# An antibody Fv against an Aha1-like domain

A tyrosine on one strand of the target is the landmark of this site, with several residues of the starting antibody's CDR-H2 gathered around it. The target is an Activator of Hsp90 ATPase homologue 1/2-like C-terminal domain-containing protein from Gammaproteobacteria, possibly just one domain of it.

Target sequence: MHEVKLEIKFDAPVEALYQAWYKPELLLQWFAPGEMILTQAMSSFSVGGKYRMVMQDPDYQQYLITGEYLQIEENRYLVFTWQVDEQEPVSQVRLTFERLNDSTSSLTLVHSELPDQAMQEHYQAHWIASLEKLSLLTL

Starting Fv: VH: EVQLVQSGAEVKKPGASVKVSCKASGYTFAVYGMHWVRQAPGQGLEWIGGIIPKYGKPIYRRKFQGRVTMTADTSTSTVYMELSSLRSEDTAVYYCARDENFAAGYWGQGTLVTVSS VL: DVQVTQSPSSLSASVGDRVTITCRSSQSVRWSKDLNLLSWYLHKPGKAPQLLIYEASNRASGVPDRFSGSGSGTDFTLTISSLQPEDFATYYCMQQLKDPQTFGQGTKVEIK

Predicted starting complex, target first:
């Protein structure tokens, strides 16, 4: 089993950081790596609820990302499944949020159940680039 | 409120060029695709091409390749379509339309381009 | 290119009639099990086209519930359950799965 694990501090209250992971208007601003854009974000934010996102790259290739929320604990914990184009093996993203003080917070991201090292390296680069965008938002 | 406001009607001679503008407001201009669609008299709707302003690289229908140029100006939130070497069969109403959720949900008012000798 | 063919090309109907228009694509426009990239538009002379249905079956905001869409893959249907005088127009389907994006040739609905 292969996984990505990242720990990142943010200059934002934990509530604002947590909302950036489920509010469509926020996701559209950061949730695609590098030069990619997110052109659709839809979700039923509840345990068992489903989400759908569409990413597009500069060559106009589109990627359909779908999943289901497995666990939601407000401002603390978020777990959801991850599948691209209904073709990749289903994987899981686990987020742990921690308040450091009234204006700063930290995130631990674990993207697990990845099939091989190539996919682990791909998603490590993906999340680093996406989370860089998130750190630049004024939350 | 999303608005798309196009430039006014044009009358051109065969062989000339026309450049139609589409000024957008009420949304994040750079990340939504913009279609160009025309309707010639007595004909159906015809897709000409599209552009995502952030990427600036249009996709054209093959029959227009070489005669059409689409550009976007993010500083003015305006998309342009230029059609060159005009022929009488290019007489049509030209529309811009914003893509969202795989549908053209917002349309400009249309620009009549008349090509006559 | 994906060819999109509507049927019929035109029809005449009375107010209150149920109207059915079909759209067939030469290739599947399904991206996933529940996602078909096929939309329906209403167009009246002198006005911009109006989106009626997106993703095959979802009504656009403000569209009356007498309009419904169905189908998947290559075969799609727009239904008007009880035709109203304002529904006199030409109707188009459009696929957006593959470039070039393509419209059907249109169906003119005339009120008798």
């Amino acid at each position: 089993m292969h996984e990505v694990k990242l720990e990142i501090k943010f200059d934002a209250p934990v509530e604002a950081l947590y909302q950036a992971w489920y509010k469509p208007e926020l996701l559209l601003q950061w949730f695609a790596p590098g030069e990619m854009i997110l052109t659709q974000a839809m979700s039923s934010f509840s345990v068992g609820g489903k989400y759908r996102m569409v990413m597009q790259d500069p060559d106009y290739q589109q990627y359909l990302i779908t999943g289901e929320y497995l666990q939601i604990e407000e401002n603390r914990y978020l777990v959801f499944t991850w599948q691209v184009d209904e073709q990749e093996p289903v994987s899981q993203v686990r987020l742990t949020f921690e308040r450091l003080n009234d204006s700063t917070s930290s995130l631990t991201l674990v993207h697990s159940e990845l099939p091989d090292q190539a996919m682990q390296e791909h998603y490590q680069a993906h999340w680093i680039a996406s989370l860089e965008k998130l750190s630049l938002l004024t939350l | 409120e999303v608005q798309l406001v196009q430039s006014g009607a044009e009358v051109k001679k065969p062989g000339a060029s026309v450049k139609v503008s589409c000024k957008a407001s009420g949304y994040t201009f750079a990340v939504y695709g913009m279609h160009w669609v025309r309707q010639a008299p007595g004909q159906g709707l015809e897709w000409i091409g599209g552009i995502i302003p952030k990427y600036g690289k249009p996709i054209y229908r093959r029959k227009f390749q070489g005669r059409v140029t689409m550009t976007a100006d993010t500083s003015t939130s305006t998309v342009y379509m230029e059609l060159s070497s005009l022929r009488s069969e290019d007489t049509a109403v030209y529309y811009c339309a914003r893509d969202e959720n795989f549908a053209a949900g917002y349309w400009g008012q249309g620009t009549l381009v008349t090509v006559s000798s | 290119d994906v060819q999109v063919t509507q049927s019929p090309s035109s029809l005449s109907a009375s107010v209150g009639d149920r109207v059915t228009i079909t759209c067939r694509s030469s290739q599947s426009v399904r991206w996933s099990k529940d996602l078909n990239l096929l939309s329906w538009y209403l167009h009246k002379p002198g006005k911009a086209p109006q989106l009626l249905i997106y993703e095959a079956s979802n009504r656009a905001s403000g569209v009356p519930d007498r309009f419904s869409g169905s189908g998947s893959g290559t075969d799609f249907t727009l239904t008007i359950s009880s035709l109203q005088p304002e529904d006199f127009a030409t109707y188009y389907c459009m696929q957006q799965l593959k470039d070039p994006q393509t419209f059907g040739q249109g169906t003119k609905v005339e009120i008798k």

Every structure here is a computed model, so every effect on binding is a prediction and not a measurement. Binder residues carry VH or VL, residues without a prefix belong to the target, and numbering is sequential along each chain.

## CDR-L1 and the heavy-chain loops around I37 and Y60

What does VL W31R do, given that the tryptophan lies against target V54, Q62, Y63 and L64? The edit is predicted to improve binding and is carried forward. Arginine trades that packing for a salt bridge with D85, while VH I52 loses a backbone hydrogen bond to Y60. The gain may come from the charge pair, from shedding a bulky ring beside an acidic loop, or from both.

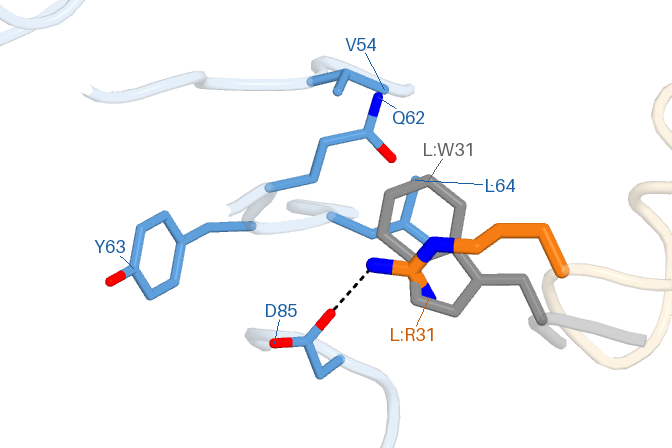
VL W31R is shown with the old side chain in gray, the new one in orange, and target V54, Q62, Y63, L64 and D85 in blue. Only one of the repeated predictions is pictured each time, with dashes for its possible hydrogen bonds; the text counts only contacts that most of the models share.

VH V31 touches I37, while VH Y55 hydrogen-bonds to the backbone of E35, I37 and Q56 and rests against I37, D57, P58 and Y60. How do VH V31K and VH Y55M fare together? They are predicted to be severely damaging, and no reliable pose emerges. Methionine cannot replace the tyrosine's hydroxyl, and lysine may suit nonpolar I37 poorly, but their effects cannot be separated.

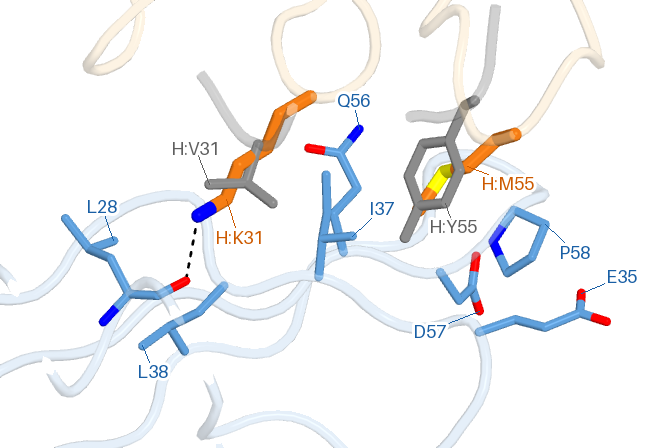
VH Y55M and VH V31K appear with target L28, E35, I37, L38, Q56, D57 and P58.

What follows from VH K57A with VL L35E, where the lysine has a backbone hydrogen bond to Y60 and the leucine leans on R52? This variant is predicted to bind far worse than the best design so far. Its placement is uncertain, so contacts offer no explanation. Putting an acid near R52 looks attractive, yet it also removes a nonpolar side chain that may matter.

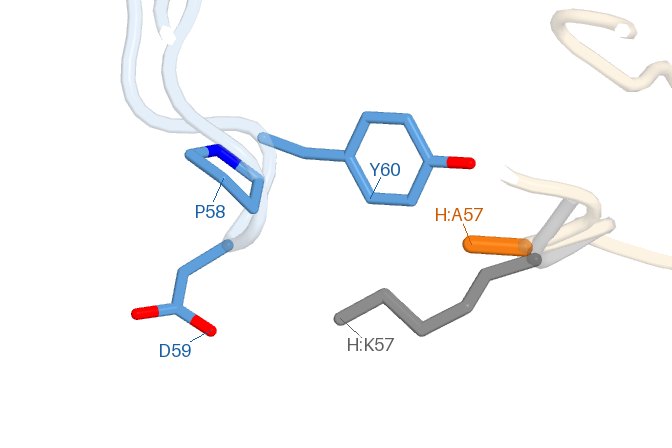
VH K57A is overlaid on the earlier design's pose beside target P58, D59 and Y60.

VH T28 has no consistent contact with the target, so what does VH T28I change? The edit is predicted to be neutral and is not kept. Isoleucine reaches Q29, but a nonpolar touch on a polar residue at the rim probably adds little.

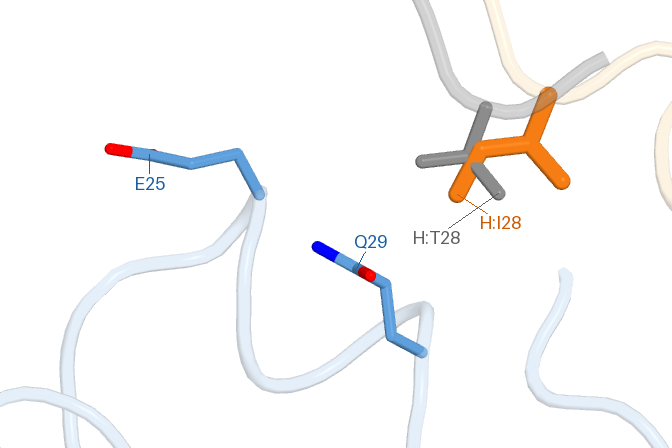
VH T28I is drawn with target E25 and Q29.

## The strands bearing Q40 and R52, and neighboring CDR-H2

How does the design respond to VH K57H and VH N101S, which alter the backbone partner of Y60 and a hydrogen-bond partner of Q40, respectively? The pair is predicted to weaken binding. Histidine keeps the backbone bond, but serine only grazes Q40 and M42. VL E55 also loses its hydrogen bond to Q40, while VL R31 gains contact with L64. A poorer fit around Q40 is a plausible cause, though the histidine may contribute.

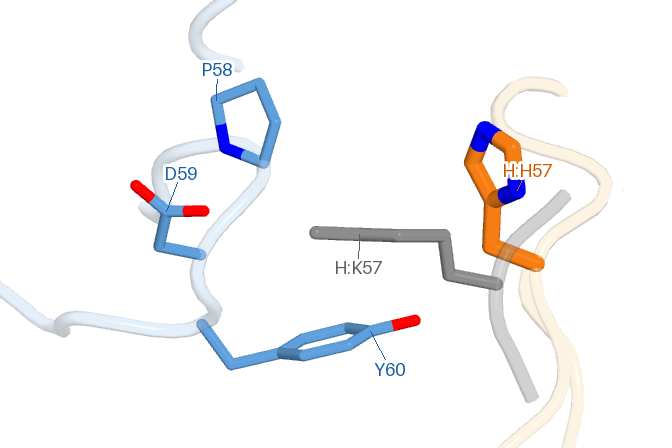
VH K57H is shown near target P58, D59 and Y60.

VH K54 forms a salt bridge with E35 and touches I37, and VL L35 sits against R52. What happens with VH K54R plus VL L35F? Binding is predicted to be impaired. Phenylalanine spreads over Q40, R52, V54 and L64, while arginine keeps I37 but loses the salt bridge and approaches target K133. Repulsion between these positive charges may outweigh any benefit of the added packing.

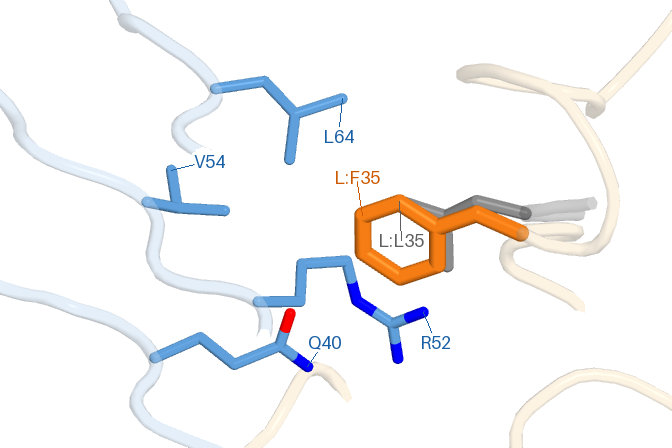
VL L35F appears among target Q40, R52, V54 and L64.

What does VH N101W alone do to a position that hydrogen-bonds to Q40? It is predicted to be deleterious. Tryptophan covers Q40, A41 and M42, and VL R31 picks up L64, but Q40 loses its hydrogen bonds to both this position and VL E55. The large ring probably fits this partly polar spot less well than a compact amide, despite touching more of it.

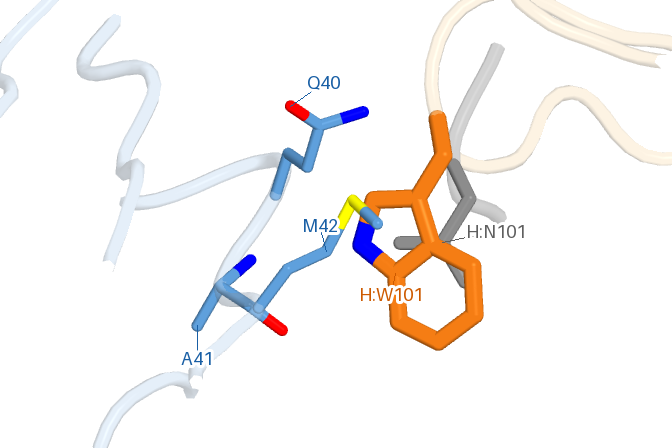
VH N101W is drawn with target Q40, A41 and M42.

VH K57 and VL K33 make backbone hydrogen bonds to Y60 and E86, respectively. What is the effect of VH K57M with VL K33N? The prediction is for much weaker binding, with no dependable pose. Backbone bonds do not in themselves require lysine. Both edits, however, remove positive charge near acidic target residues, D59 and E86, which may cost longer-range attraction.

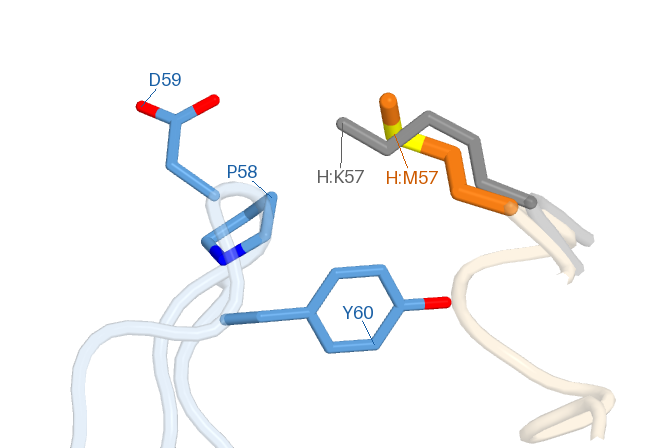
VH K57M is superposed on the earlier design's pose with target P58, D59 and Y60.

What if VL L35F, at the leucine touching R52, comes with VH D99P, at an aspartate with no lasting target contact? The combination is predicted to be tolerated, without a gain, and is not kept. The pose shifts: phenylalanine meets R52 and L64, proline brushes Q40, and VH T28 gains packing and hydrogen bonds with E25. Meanwhile VH K54 leaves I37, and VH Y55 loses its bonds to the E35 and I37 backbone. Gains and losses seem to cancel.

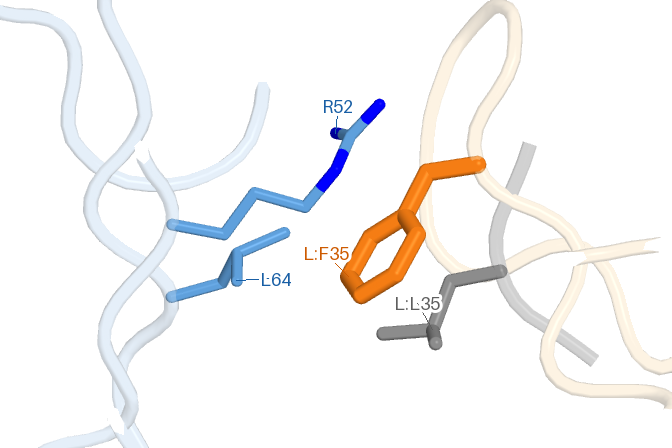
VL L35F is shown beside target R52 and L64.

VH F102 rests on Q40 and V54. How does VH F102T affect the design? This single edit is predicted to weaken binding greatly, and the complex cannot be modeled with confidence. Small, polar threonine presumably cannot cover the strand surface as the ring does, which suggests that the phenylalanine is an anchor.

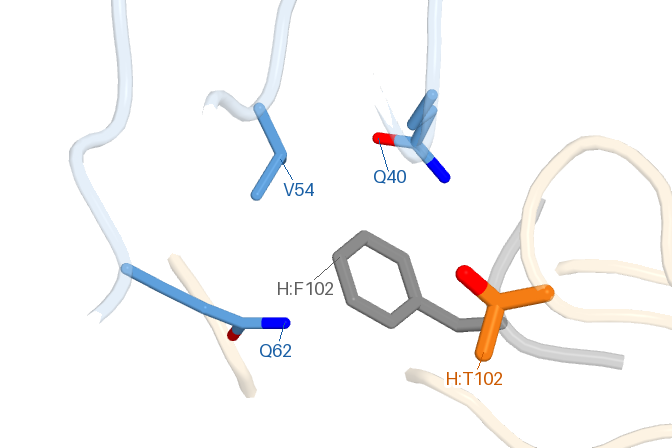
VH F102T appears with target Q40, V54 and Q62.

## CDR-H1, the light-chain loops and the V54 surface

What comes of VH V31M, which lengthens a side chain lying on I37? It is predicted to be neutral, so valine stays. Methionine touches the same I37, suggesting that either nonpolar side chain serves and that extra length adds little.

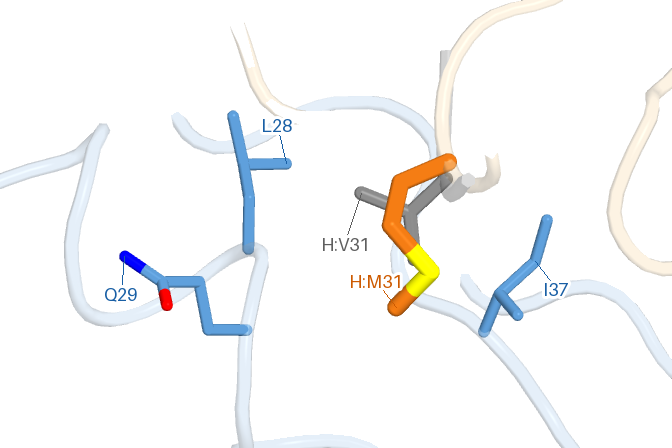
VH V31M is drawn near target L28, Q29 and I37.

VH M34 has no regular target contact, whereas VL R31 pairs with D85. How do VH M34I and VL R31L compare with the best design so far? They are predicted to bind about equally well and are not adopted. Isoleucine stays off the target, and leucine exchanges the salt bridge for contact with L64. VH V31 gains L28 and Q29 and VH I52 gains T39, while VH K54 loses I37 and VH Y55 loses its backbone bonds to E35 and I37. The D85 bridge thus appears replaceable, at least alongside these other changes.

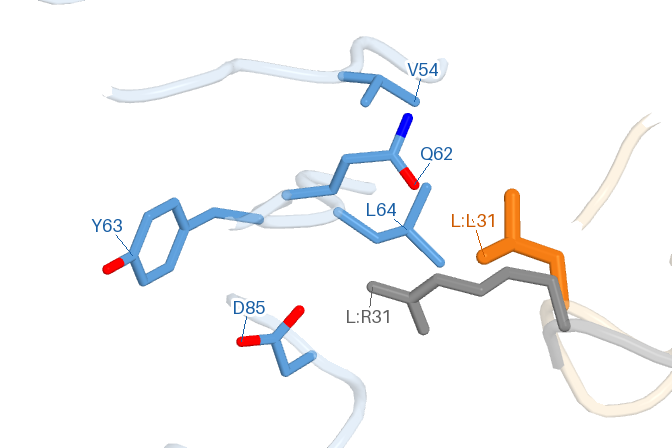
VL R31L is shown with target V54, Q62, Y63, L64 and D85.

What results from VH F102Q with VL E55F, when the phenylalanine covers Q40 and V54, and the glutamate hydrogen-bonds to Q40 and forms a salt bridge with R52? Together they are predicted to be strongly deleterious, leaving no trustworthy pose. Losing the CDR-H3 ring could be enough, judging by VH F102T, so the separate cost of removing the glutamate is unknown.

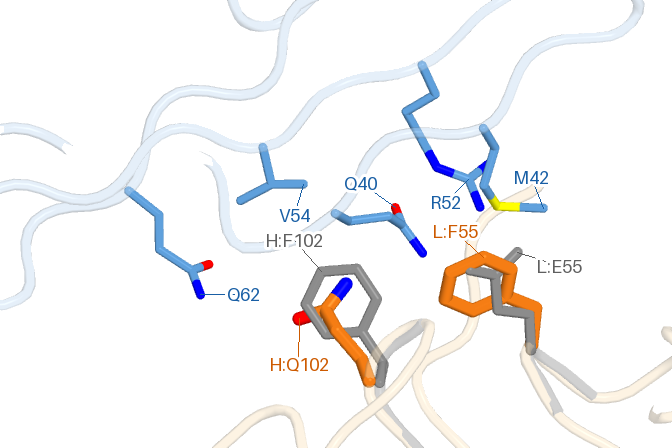
VH F102Q and VL E55F are laid over the earlier design's pose with target Q40, M42, R52, V54 and Q62.

## The L28 helix and the strand from I37 to M42

VH Y32 touches L28, and VH G33 makes no sustained contact. What do VH Y32W and VH G33A bring? They are predicted to strengthen binding, and both join the best design so far. Tryptophan spans L28 and T39, alanine stays clear of the target, and VH I52 regains its backbone bond to Y60. Broader packing may help, as may a stiffer loop once glycine is gone, but the trial isolates neither.

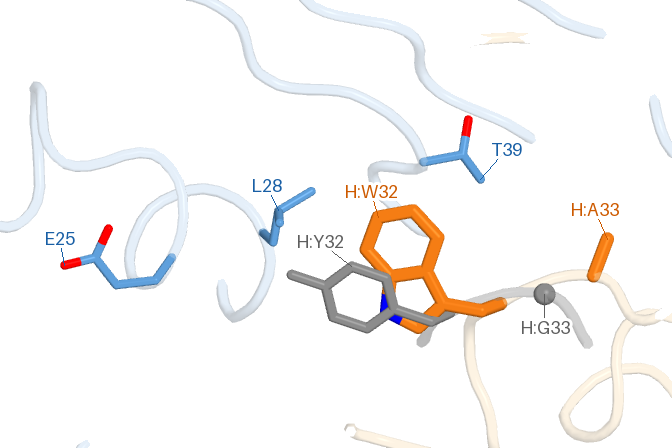
VH Y32W and VH G33A appear with target E25, L28 and T39.

With VH W32 on L28 and T39, and VH K54 bridging to E35 and touching I37, how do VH W32I and VH K54Y perform? The pair is predicted to be advantageous and is carried forward. Isoleucine only skims T39, and tyrosine lies on I37 without the salt bridge. VH T28 and VH V31 now reach L28, and VH F102 reaches R52. Lost are the hydrogen bonds from VH I52 to Y60 and from VH N101 to Q40, along with the contact of VL L35 with R52. The smaller residue may let CDR-H1 settle against the helix, and the ring may suit I37, but neither edit can be credited alone.

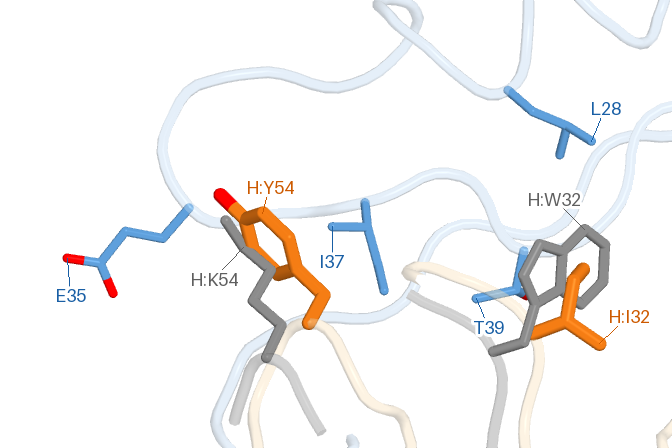
VH K54Y and VH W32I are drawn with target L28, E35, I37 and T39.

VH N101 now rests against M42, so what does VH N101V do? It is predicted to impair binding. Valine makes only glancing contact with T39 and Q40, and VH F102 loses its contact with Q40. Since asparagine is favored even without its Q40 hydrogen bond, its shape or its influence on the loop may be what counts.

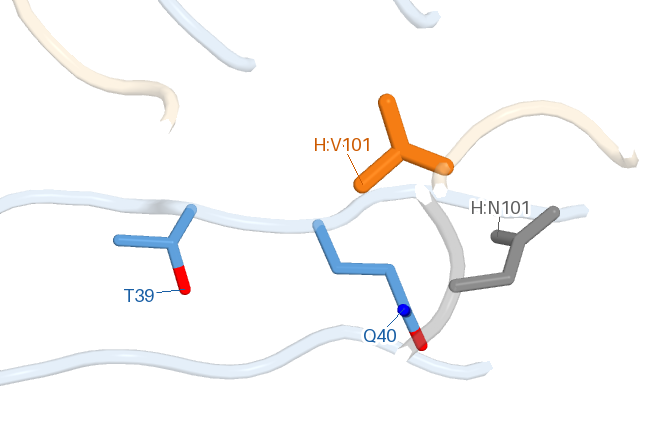
VH N101V is shown with target T39 and Q40, with the old binder overlaid on the new pose.

What is the effect of VH I32Q, where the isoleucine hardly reaches T39? The variant is predicted to bind worse, and isoleucine stays. Glutamine lightly brushes L28 and T39, while VH V31 loses L28. Isoleucine may therefore act indirectly, holding its neighbor against the helix.

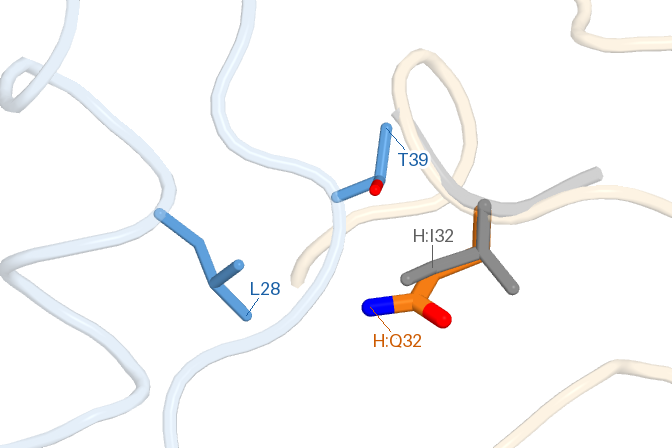
VH I32Q appears beside target L28 and T39.

## The whole interface

The best design overall carries VH Y32I, VH G33A, VH K54Y and VL W31R relative to the start. It is predicted to bind far better than the starting Fv, and its interface is modeled with confidence.

Final Fv: VH: EVQLVQSGAEVKKPGASVKVSCKASGYTFAVIAMHWVRQAPGQGLEWIGGIIPYYGKPIYRRKFQGRVTMTADTSTSTVYMELSSLRSEDTAVYYCARDENFAAGYWGQGTLVTVSS VL: DVQVTQSPSSLSASVGDRVTITCRSSQSVRRSKDLNLLSWYLHKPGKAPQLLIYEASNRASGVPDRFSGSGSGTDFTLTISSLQPEDFATYYCMQQLKDPQTFGQGTKVEIK

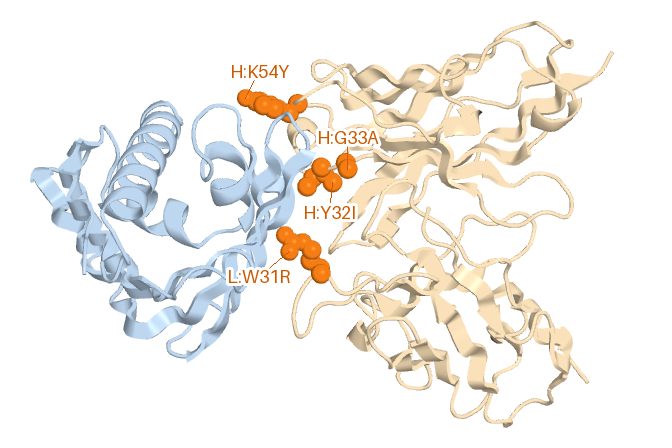
The whole final complex has the target in pale blue, the binder in pale orange, and side chains that differ from the start as orange spheres.

The predictions favor an aromatic ring at VH 102, covering target Q40, R52, V54 and Q62, with asparagine beside it at VH 101. They also favor keeping VH Y55, which bonds to the target backbone and packs between I37 and Y60, along with VH K57 near Y60 and the acidic VL E55 opposite R52. The evidence for those three comes only from paired edits.

Around target L28 and I37, the models prefer nonpolar or aromatic surface: valine or methionine at VH 31, and the combination of VH I32, VH A33 and VH Y54. Near D85, they prefer arginine to tryptophan at VL 31, although leucine may also serve. VL K33 holds E86 through a backbone bond, and VL 35 appears best kept hydrophobic.

The predictions argue against polar replacements for VH F102, against serine, valine or tryptophan at VH 101, and against glutamine at VH 32. More tentatively, they disfavor arginine at VH 54 near target K133, and removing lysines from VH 57 and VL 33 together. Added contacts alone are a poor guide, because several variants touch more of the target without any predicted gain in binding.